Mutating a nanobody against a bacterial twitching motility protein

The target is a bacterial twitching motility protein, possibly a single domain of it: MRKQEIDQILSQMLYAFDNVSDLNITVGKPFQVENSGQLVKVPLKPAISTITPFQSERLALNLINGDRRLTETLIKEGSCDLSYELDSGERFRVNIFSQSGNYSIVLRKLATDIPTIEQLNLPEAFGKMALEKMALFS

The starting nanobody, numbered sequentially along its chain: QVQLVESGGGLVQAGGSLRLSCAASGSISIIYLMGWYRQAPGKQRDFLAVILPTGRTDYADSVKGRFTISRDNAKNTAYLQMNSLKVEDTAVYYCAAIKSYKTLDWYWGQGTQVTVSS

Here is the predicted structure of the unmutated complex.
């Protein structure tokens, strides 16, 4: 599973509702998030009705990304913690743990200073010189 | 990197409607900001609309109420619904994107021509 596939799932979960704090991935349940303190199902595209043991394990191993220390901790202690960052910049604290012979994953959104549209200072116009300068770098 | 491909441009009569699409291609997970600018001959490339992954939007005053930006996060695609088109809306329409709010690098499409006839 490539990073872009992981980030697509996590992004859909994170942006499904206005006030998502946690992403929950548990075998036998749909993909769920905690939105304003309430656990709700995420309408993924493409749709997935319930998470299988294979899907959960695949996600967990790809989040660990071959880190031997995390893998050993998960096997020996039944859980591990890591940080994960989307390509767009959003960050999570990730907890992976064994539950009834399967892996469960909880991702907690870390507080970040994501700019507002106003703070991005988007140009109202691009002049000829600005556009020509950008073309030289492409 | 990010490549943006616009579609849906063409010739339309004044008062008509047109829907533009911008598909982002490549190995990217999500694009932070997607938007539209337009450029008429001899003019600057002017802001029209932007949308964040949350659905938060902003519009140029000149198009508020007539244009609606939307996006499909799963497809990394943005749309511009243009209603009540006027001859002065004639321009090349460019999709714009910022992949990450940490780097703020701009990406542009090739542009699609919209021509509004009287």
């Amino acid at each position: 599973m490539r990073k872009q596939e992981i980030d697509q799932i996590l992004s859909q979960m994170l942006y499904a509702f206005d006030n998502v704090s946690d992403l929950n991935i548990t075998v036998g349940k749909p993909f769920q998030v905690e939105n304003s303190g309430q656990l709700v199902k995420v309408p993924l595209k493409p749709a997935i009705s319930t998470i299988t043991p294979f899907q959960s394990e695949r996600l967990a191993l790809n989040l660990i990304n071959g880190d031997r220390r995390l893998t050993e901790t998960l096997i020996k202690e039944g859980s591990c913690d890591l940080s994960y960052e989307l390509d767009s910049g959003e960050r999570f604290r990730v907890n992976i743990f064994s539950q009834s012979g399967n892996y469960s994953i909880v991702l907690r959104k870390l507080a970040t200073d994501i700019p507002t549209i106003e703070q991005l200072n988007l140009p109202e116009a691009f002049g000829k010189m600005a556009l020509e300068k950008m073309a030289l770098f492409s | 990197q990010v490549q943006l491909v616009e579609s849906g441009g063409g010739l339309v009569q004044a008062g008509g409607s047109l829907r533009l699409s911008c598909a982002a291609s490549g190995s990217i997970s999500i694009i932070y900001l997607m938007g539209w600018y337009r450029q008429a001959p001899g003019k600057q490339r002017d802001f029209l609309a932007v949308i964040l992954p949350t659905g938060r939007t902003d519009y140029a005053d000149s198009v508020k109420g007539r244009f609606t930006i939307s996006r499909d996060n799963a497809k990394n695609t943005a749309y511009l619904q243009m209603n009540s088109l006027k001859v002065e809306d004639t321009a090349v329409y460019y999709c714009a994107a910022i992949k990450s709010y940490k780097t703020l690098d701009w990406y542009w499409g090739q542009g699609t021509q919209v021509t509004v006839s009287s």

Every structure and outcome here is computed, and none has been measured in the lab.

Q: What does P53V/W106Y, in CDR2 and CDR3, do to the starting design?

A: Predicted binding is much weaker. P53 originally rests against target Y15, and W106 against the hydrophobic target residues L122, F126 and M134. Tyrosine may cover that patch less well, but the mutant cannot be placed reliably, and this pair alone does not separate the two effects.

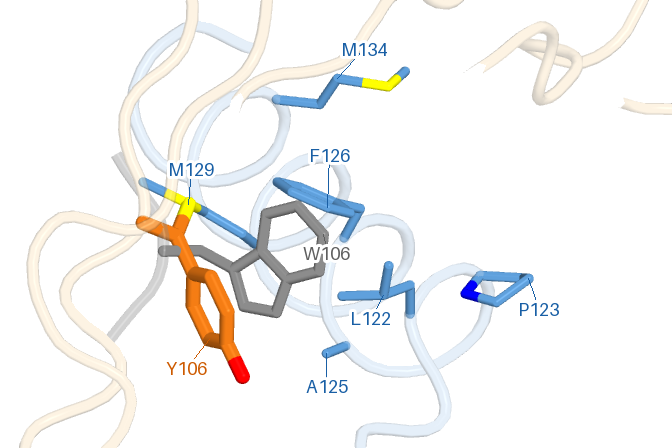
W106Y near target L122, F126 and M134, with the old side chain gray, the new one orange and target residues blue. In every panel, a dashed line is a polar contact in that particular model; the text goes by what most predictions agree on, which may be fewer bonds.

Q: What about D58E in CDR2?

A: It is predicted to destabilize the complex greatly. D58 lies against I117 in a target helix. Glutamate keeps the charge and adds just a methylene, yet the binding position becomes uncertain, perhaps because the site suits a short side chain.

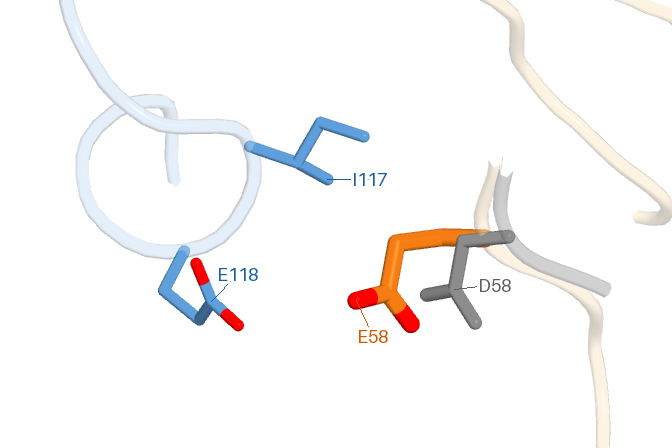
D58E beside target I117 and E118.

Q: How does Y32W/L52N, in CDR1 and CDR2, fare?

A: It is a far poorer predicted binder. Y32 touches target I114 and hydrogen-bonds to the backbone of target P115, while L52 meets target I117. Losing the tyrosine hydroxyl or the leucine's hydrophobic surface could each matter, though no dependable structure emerges to say which.

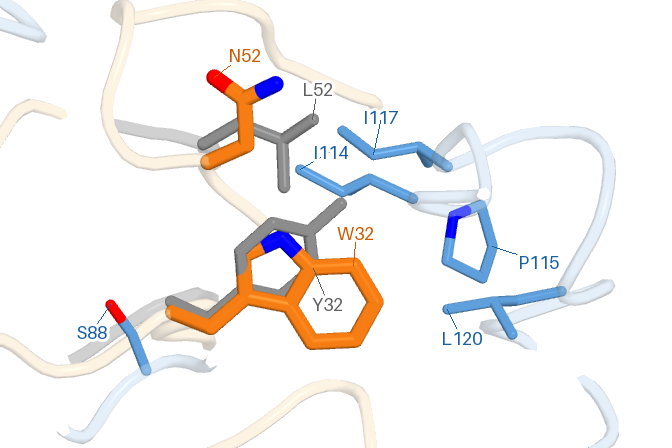
Y32W/L52N with target I114, P115 and I117.

Q: What happens with S29L/T54P, also in CDR1 and CDR2?

A: The modelled interaction gets much weaker, with no settled binding mode. S29 hydrogen-bonds to target D7, which a leucine side chain cannot do. T54 leans on target Y15, and proline might distort its loop. Either mutation could be responsible.

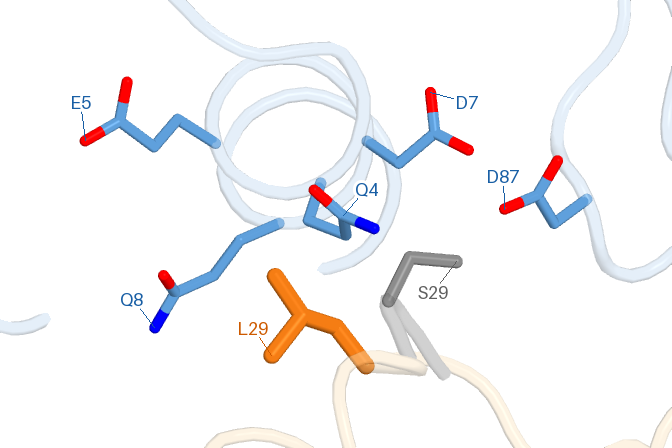
S29L near target Q4, D7 and Q8.

Q: And P53T in CDR2?

A: This is predicted to be harmful, and the nanobody's placement becomes unclear. Proline both sits against the ring of target Y15 and restricts the CDR2 backbone. Threonine probably cannot hold the same loop shape.

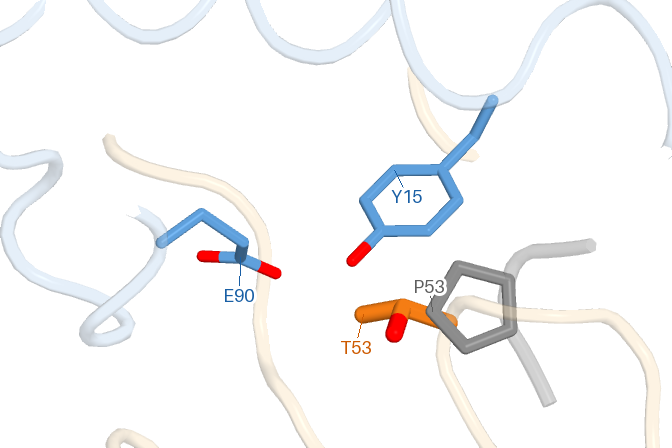
P53T beside target Y15 and E90.

Q: What does V50T do in CDR2?

A: Predicted binding is far weaker, and the model offers no trustworthy arrangement. V50 nestles against target I117 and L122. Threonine has nearly the same shape, so the likely cost is a hydroxyl placed between hydrophobic neighbors.

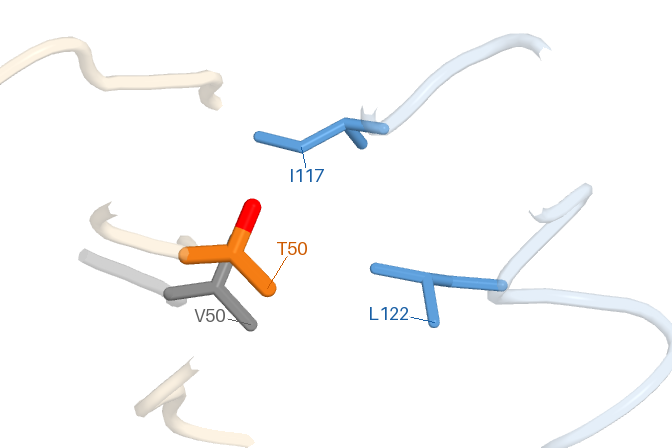
V50T with target I117 and L122.

Q: How about Y101I in CDR3?

A: The modelled interaction gets stronger, and this mutant becomes the current lead. Tyrosine contacted target S88, G89, I114 and P115, with a hydrogen bond to the G89 backbone. Isoleucine instead bonds backbone to backbone with target S88, keeps touching G89, I114 and P115, and adds target E90. Binder Y32 also gains packing against target Y15 and P115. A smaller, branched residue may let both loops settle closer.

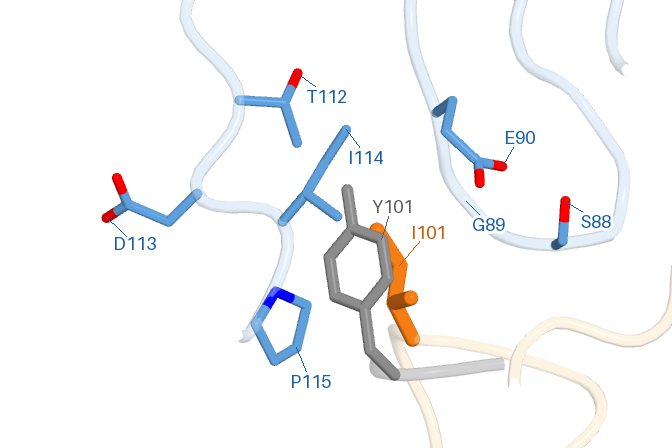
Y101I among target S88, G89, E90, I114 and P115.

Q: With I101 in place, what does D58Y do?

A: It is predicted to destabilize the complex. Tyrosine still meets target I117, but the nanobody shifts. Binder Y37 loses its hydrogen bond to the target P123 backbone, Y32 its packing against target P115, and Q44 its contact with target A125. As with glutamate, extra size may be the problem.

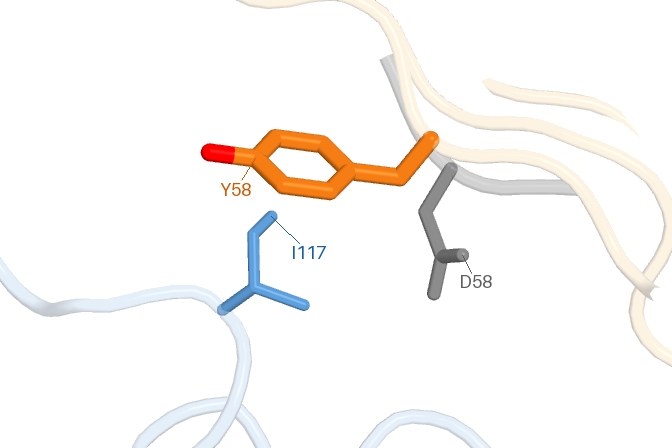
D58Y next to target I117.

Q: What follows from I101V?

A: Predicted binding is stronger, so V101 is carried forward. Valine keeps the backbone bond to target S88 and the contacts with target G89, E90 and P115, giving up I114. Binder K99 gains a salt bridge to target D87, I30 a backbone hydrogen bond to target S11, and T54 moves from target Y15 to D18. Binder N73 and S100 loosen from target Q8 and S88, respectively. The benefit may come from this reseating more than from valine's own contacts.

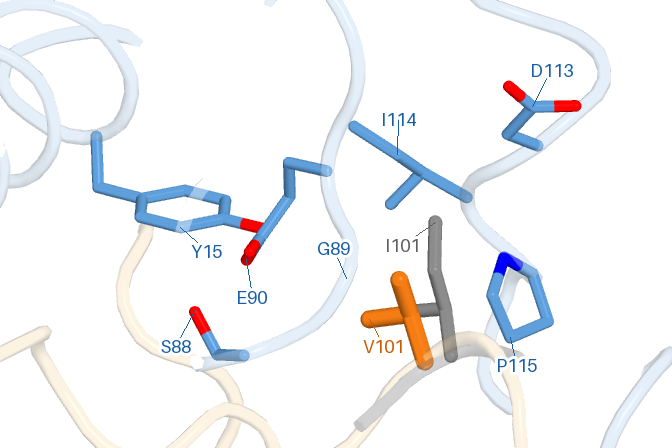
I101V with target S88, G89, E90, I114 and P115.

Q: How does Y32R in CDR1 compare with the current lead?

A: It is a much poorer predicted binder, with no reliable placement. Y32 lies against target Y15, I114 and P115 while bonding to the P115 backbone. Arginine can donate hydrogen bonds, but its flexible, charged chain probably cannot stand in for a ring in these largely nonpolar surroundings.

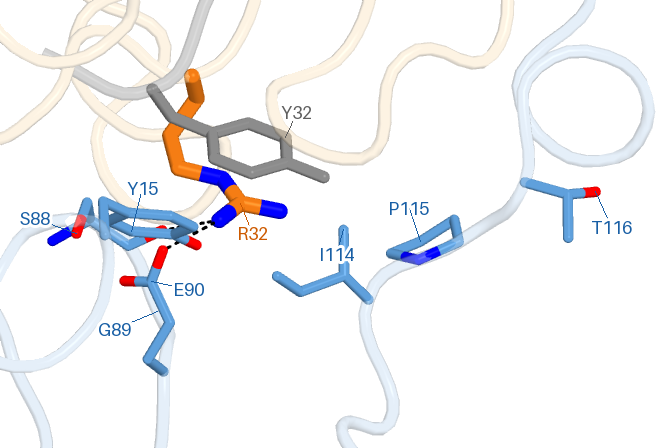
Y32R near target Y15, I114 and P115.

Q: What about L104Q in CDR3?

A: This is predicted to be very harmful, leaving the complex poorly defined. L104 makes a leucine-to-leucine contact with target L120, and a polar amide is presumably a poor substitute.

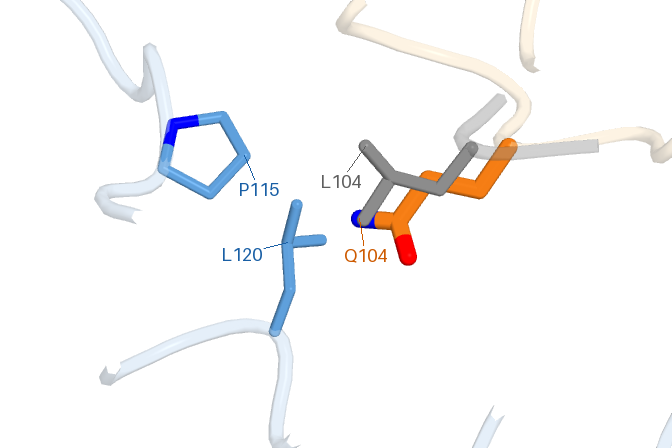
L104Q beside target P115 and L120.

Q: What does P53V do by itself?

A: The modelled interaction weakens sharply, and the binding mode is again unresolved. Valine is nonpolar like proline, so hydrophobicity alone seems insufficient opposite target Y15. This mutation could account for the P53V/W106Y result, leaving the effect of W106Y unknown.

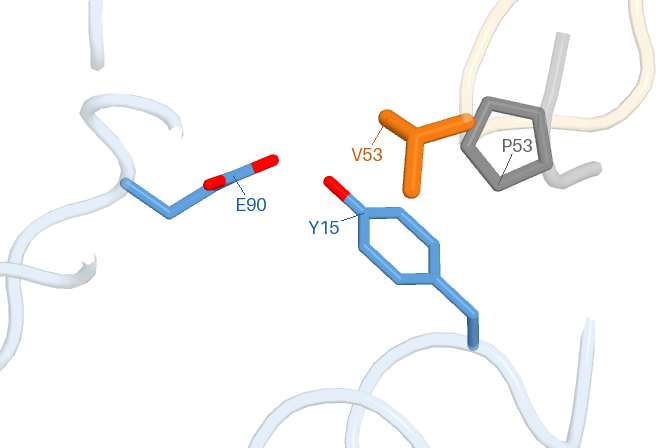
P53V near target Y15 and E90.

Q: And L52F in CDR2?

A: Predicted binding is much weaker, without a dependable structure. Phenylalanine is hydrophobic too, but its rigid ring may not fit where leucine meets target I117.

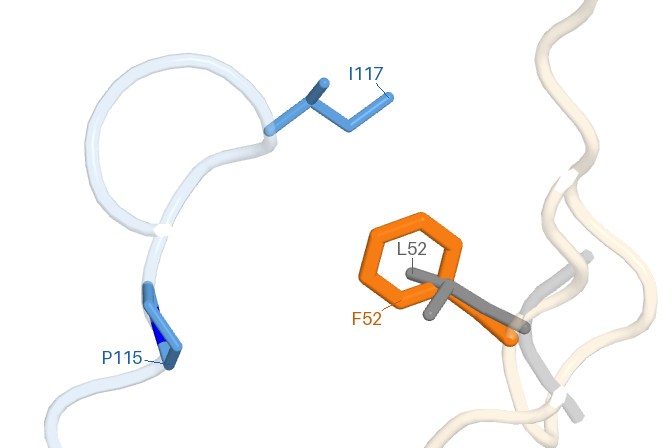
L52F with target P115 and I117.

Q: What happens with S27Y in CDR1?

A: It is predicted to destabilize the complex severely. Serine only grazes target D87, whereas tyrosine reaches target Q4. Binder I28, T54 and N73 pick up contacts with target E5, Y15 and Q8, respectively. However, the K99 salt bridge to target D87, the I30 bond to target S11 and the T54 contact with target D18 disappear. These arrived with V101, so the ring may undo that seating.

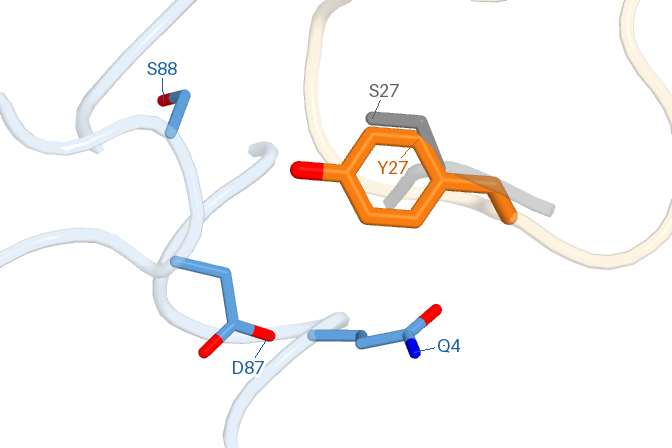
S27Y near target Q4, D87 and S88.

Q: How does K99R/D105S in CDR3 fare?

A: It is a poorer predicted binder. K99 lies along target D87 and S88 and forms a salt bridge with D87, while arginine only hydrogen-bonds to the D87 backbone. Binder S100 gains a bond to the target S88 backbone, and neither residue at 105 steadily touches the target. The lost salt bridge is a plausible cause, though D105S could contribute.

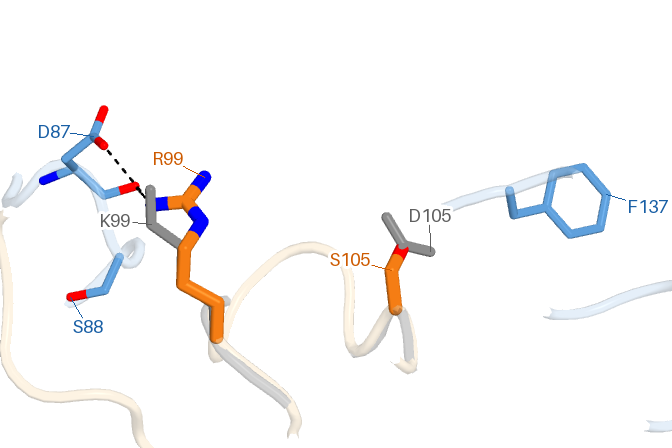
K99R/D105S with target D87, S88 and F137.

Q: What about P53N/D105E, in CDR2 and CDR3?

A: The modelled interaction gets far weaker. Asparagine keeps the contact with target Y15 and adds a hydrogen bond to it, while E105 just brushes target F137. Binder Y32 loses target Y15, T54 moves from target D18 to Y15, and V101 and L104 gain target I114 and P115, respectively. These contacts do not explain so large a drop. It fits the other proline replacements, but D105E may share the blame.

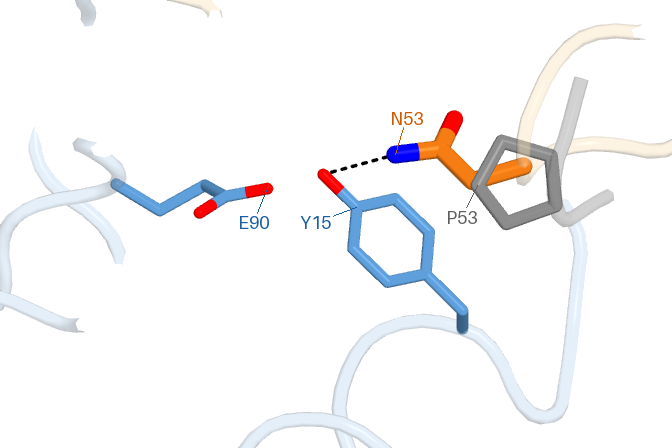
P53N beside target Y15 and E90.

Q: What does S100L do in CDR3?

A: It is predicted to be very harmful. Leucine presses against target S88, which serine hardly reaches, and binder I28 and W106 gain contacts with target Q8 and M129. But binder Y37 loses its bond to the target P123 backbone, and Q44 leaves target A125 and G127. A bulky nonpolar group here may tilt the framework away.

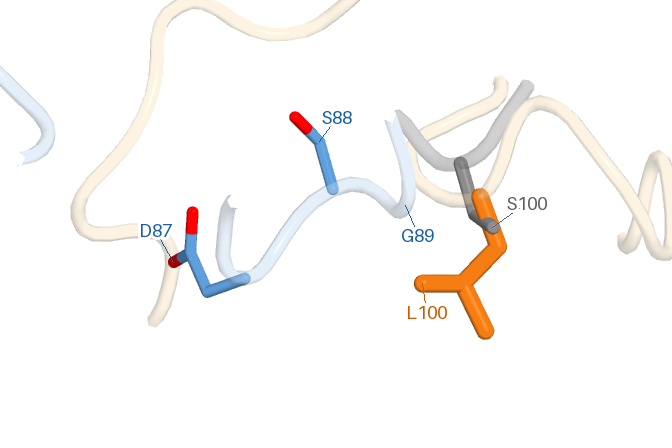
S100L near target D87, S88 and G89.

Q: And S100N/K102R, both in CDR3?

A: The pair is predicted to stabilize the complex and becomes the current lead. Asparagine contacts target S88 without the framework losses seen with leucine. Arginine keeps lysine's salt bridge to target E85, adds a hydrogen bond to the target G89 backbone, and lies against target D113 and R91, despite R91's like charge. Binder V101 loses target P115. Arginine's broad guanidinium group may help, but neither mutation was tested alone.

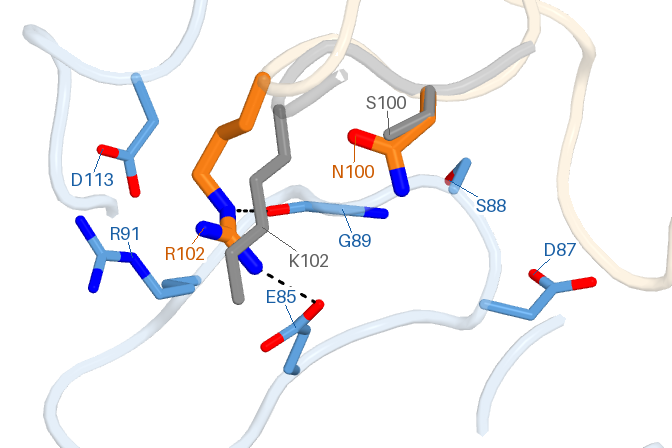
S100N/K102R with target E85, S88, G89, R91 and D113.

The best design overall carries S100N/Y101V/K102R. It is a far better predicted binder than the start, and its interface is modelled with confidence: QVQLVESGGGLVQAGGSLRLSCAASGSISIIYLMGWYRQAPGKQRDFLAVILPTGRTDYADSVKGRFTISRDNAKNTAYLQMNSLKVEDTAVYYCAAIKNVRTLDWYWGQGTQVTVSS

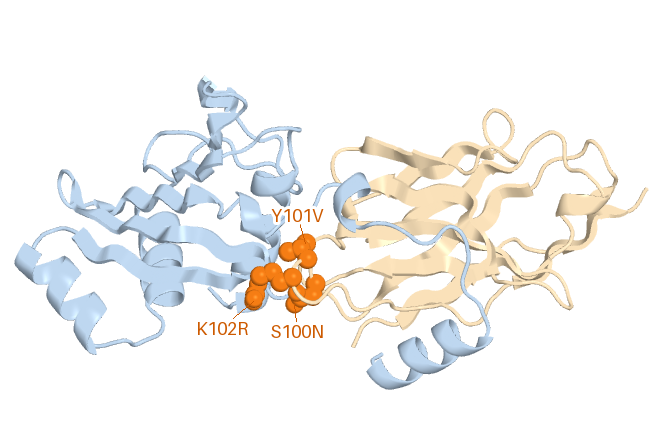
The final complex, with the target pale blue, the binder pale orange and side chains that differ from the start as orange spheres.

So what does this target want? Along target residues E85 to R91, the predictions favor a closely fitted CDR3: lysine at 99 facing target D87, a small branched residue at 101 with its backbone bonded to target S88, and asparagine at 100 together with arginine at 102, the latter pairing with target E85.

On the target's hydrophobic surface, they favor keeping binder Y32 against target Y15, I114 and P115, V50 against L122, L52 against I117, and L104 against L120. Proline is preferred at 53, opposite target Y15, and the short aspartate at 58. Binder Y37, R45, F47, W106 and W108 also hold the target stretch from L122 to M134 through packing and backbone bonds, although none was mutated alone.

The predictions argue against polar or charged replacements at 32, 50 and 104, against replacing P53, and against added bulk at 27, 52 and 58 or leucine at 100. A new local contact is no guarantee of stronger predicted binding when others are lost across the interface.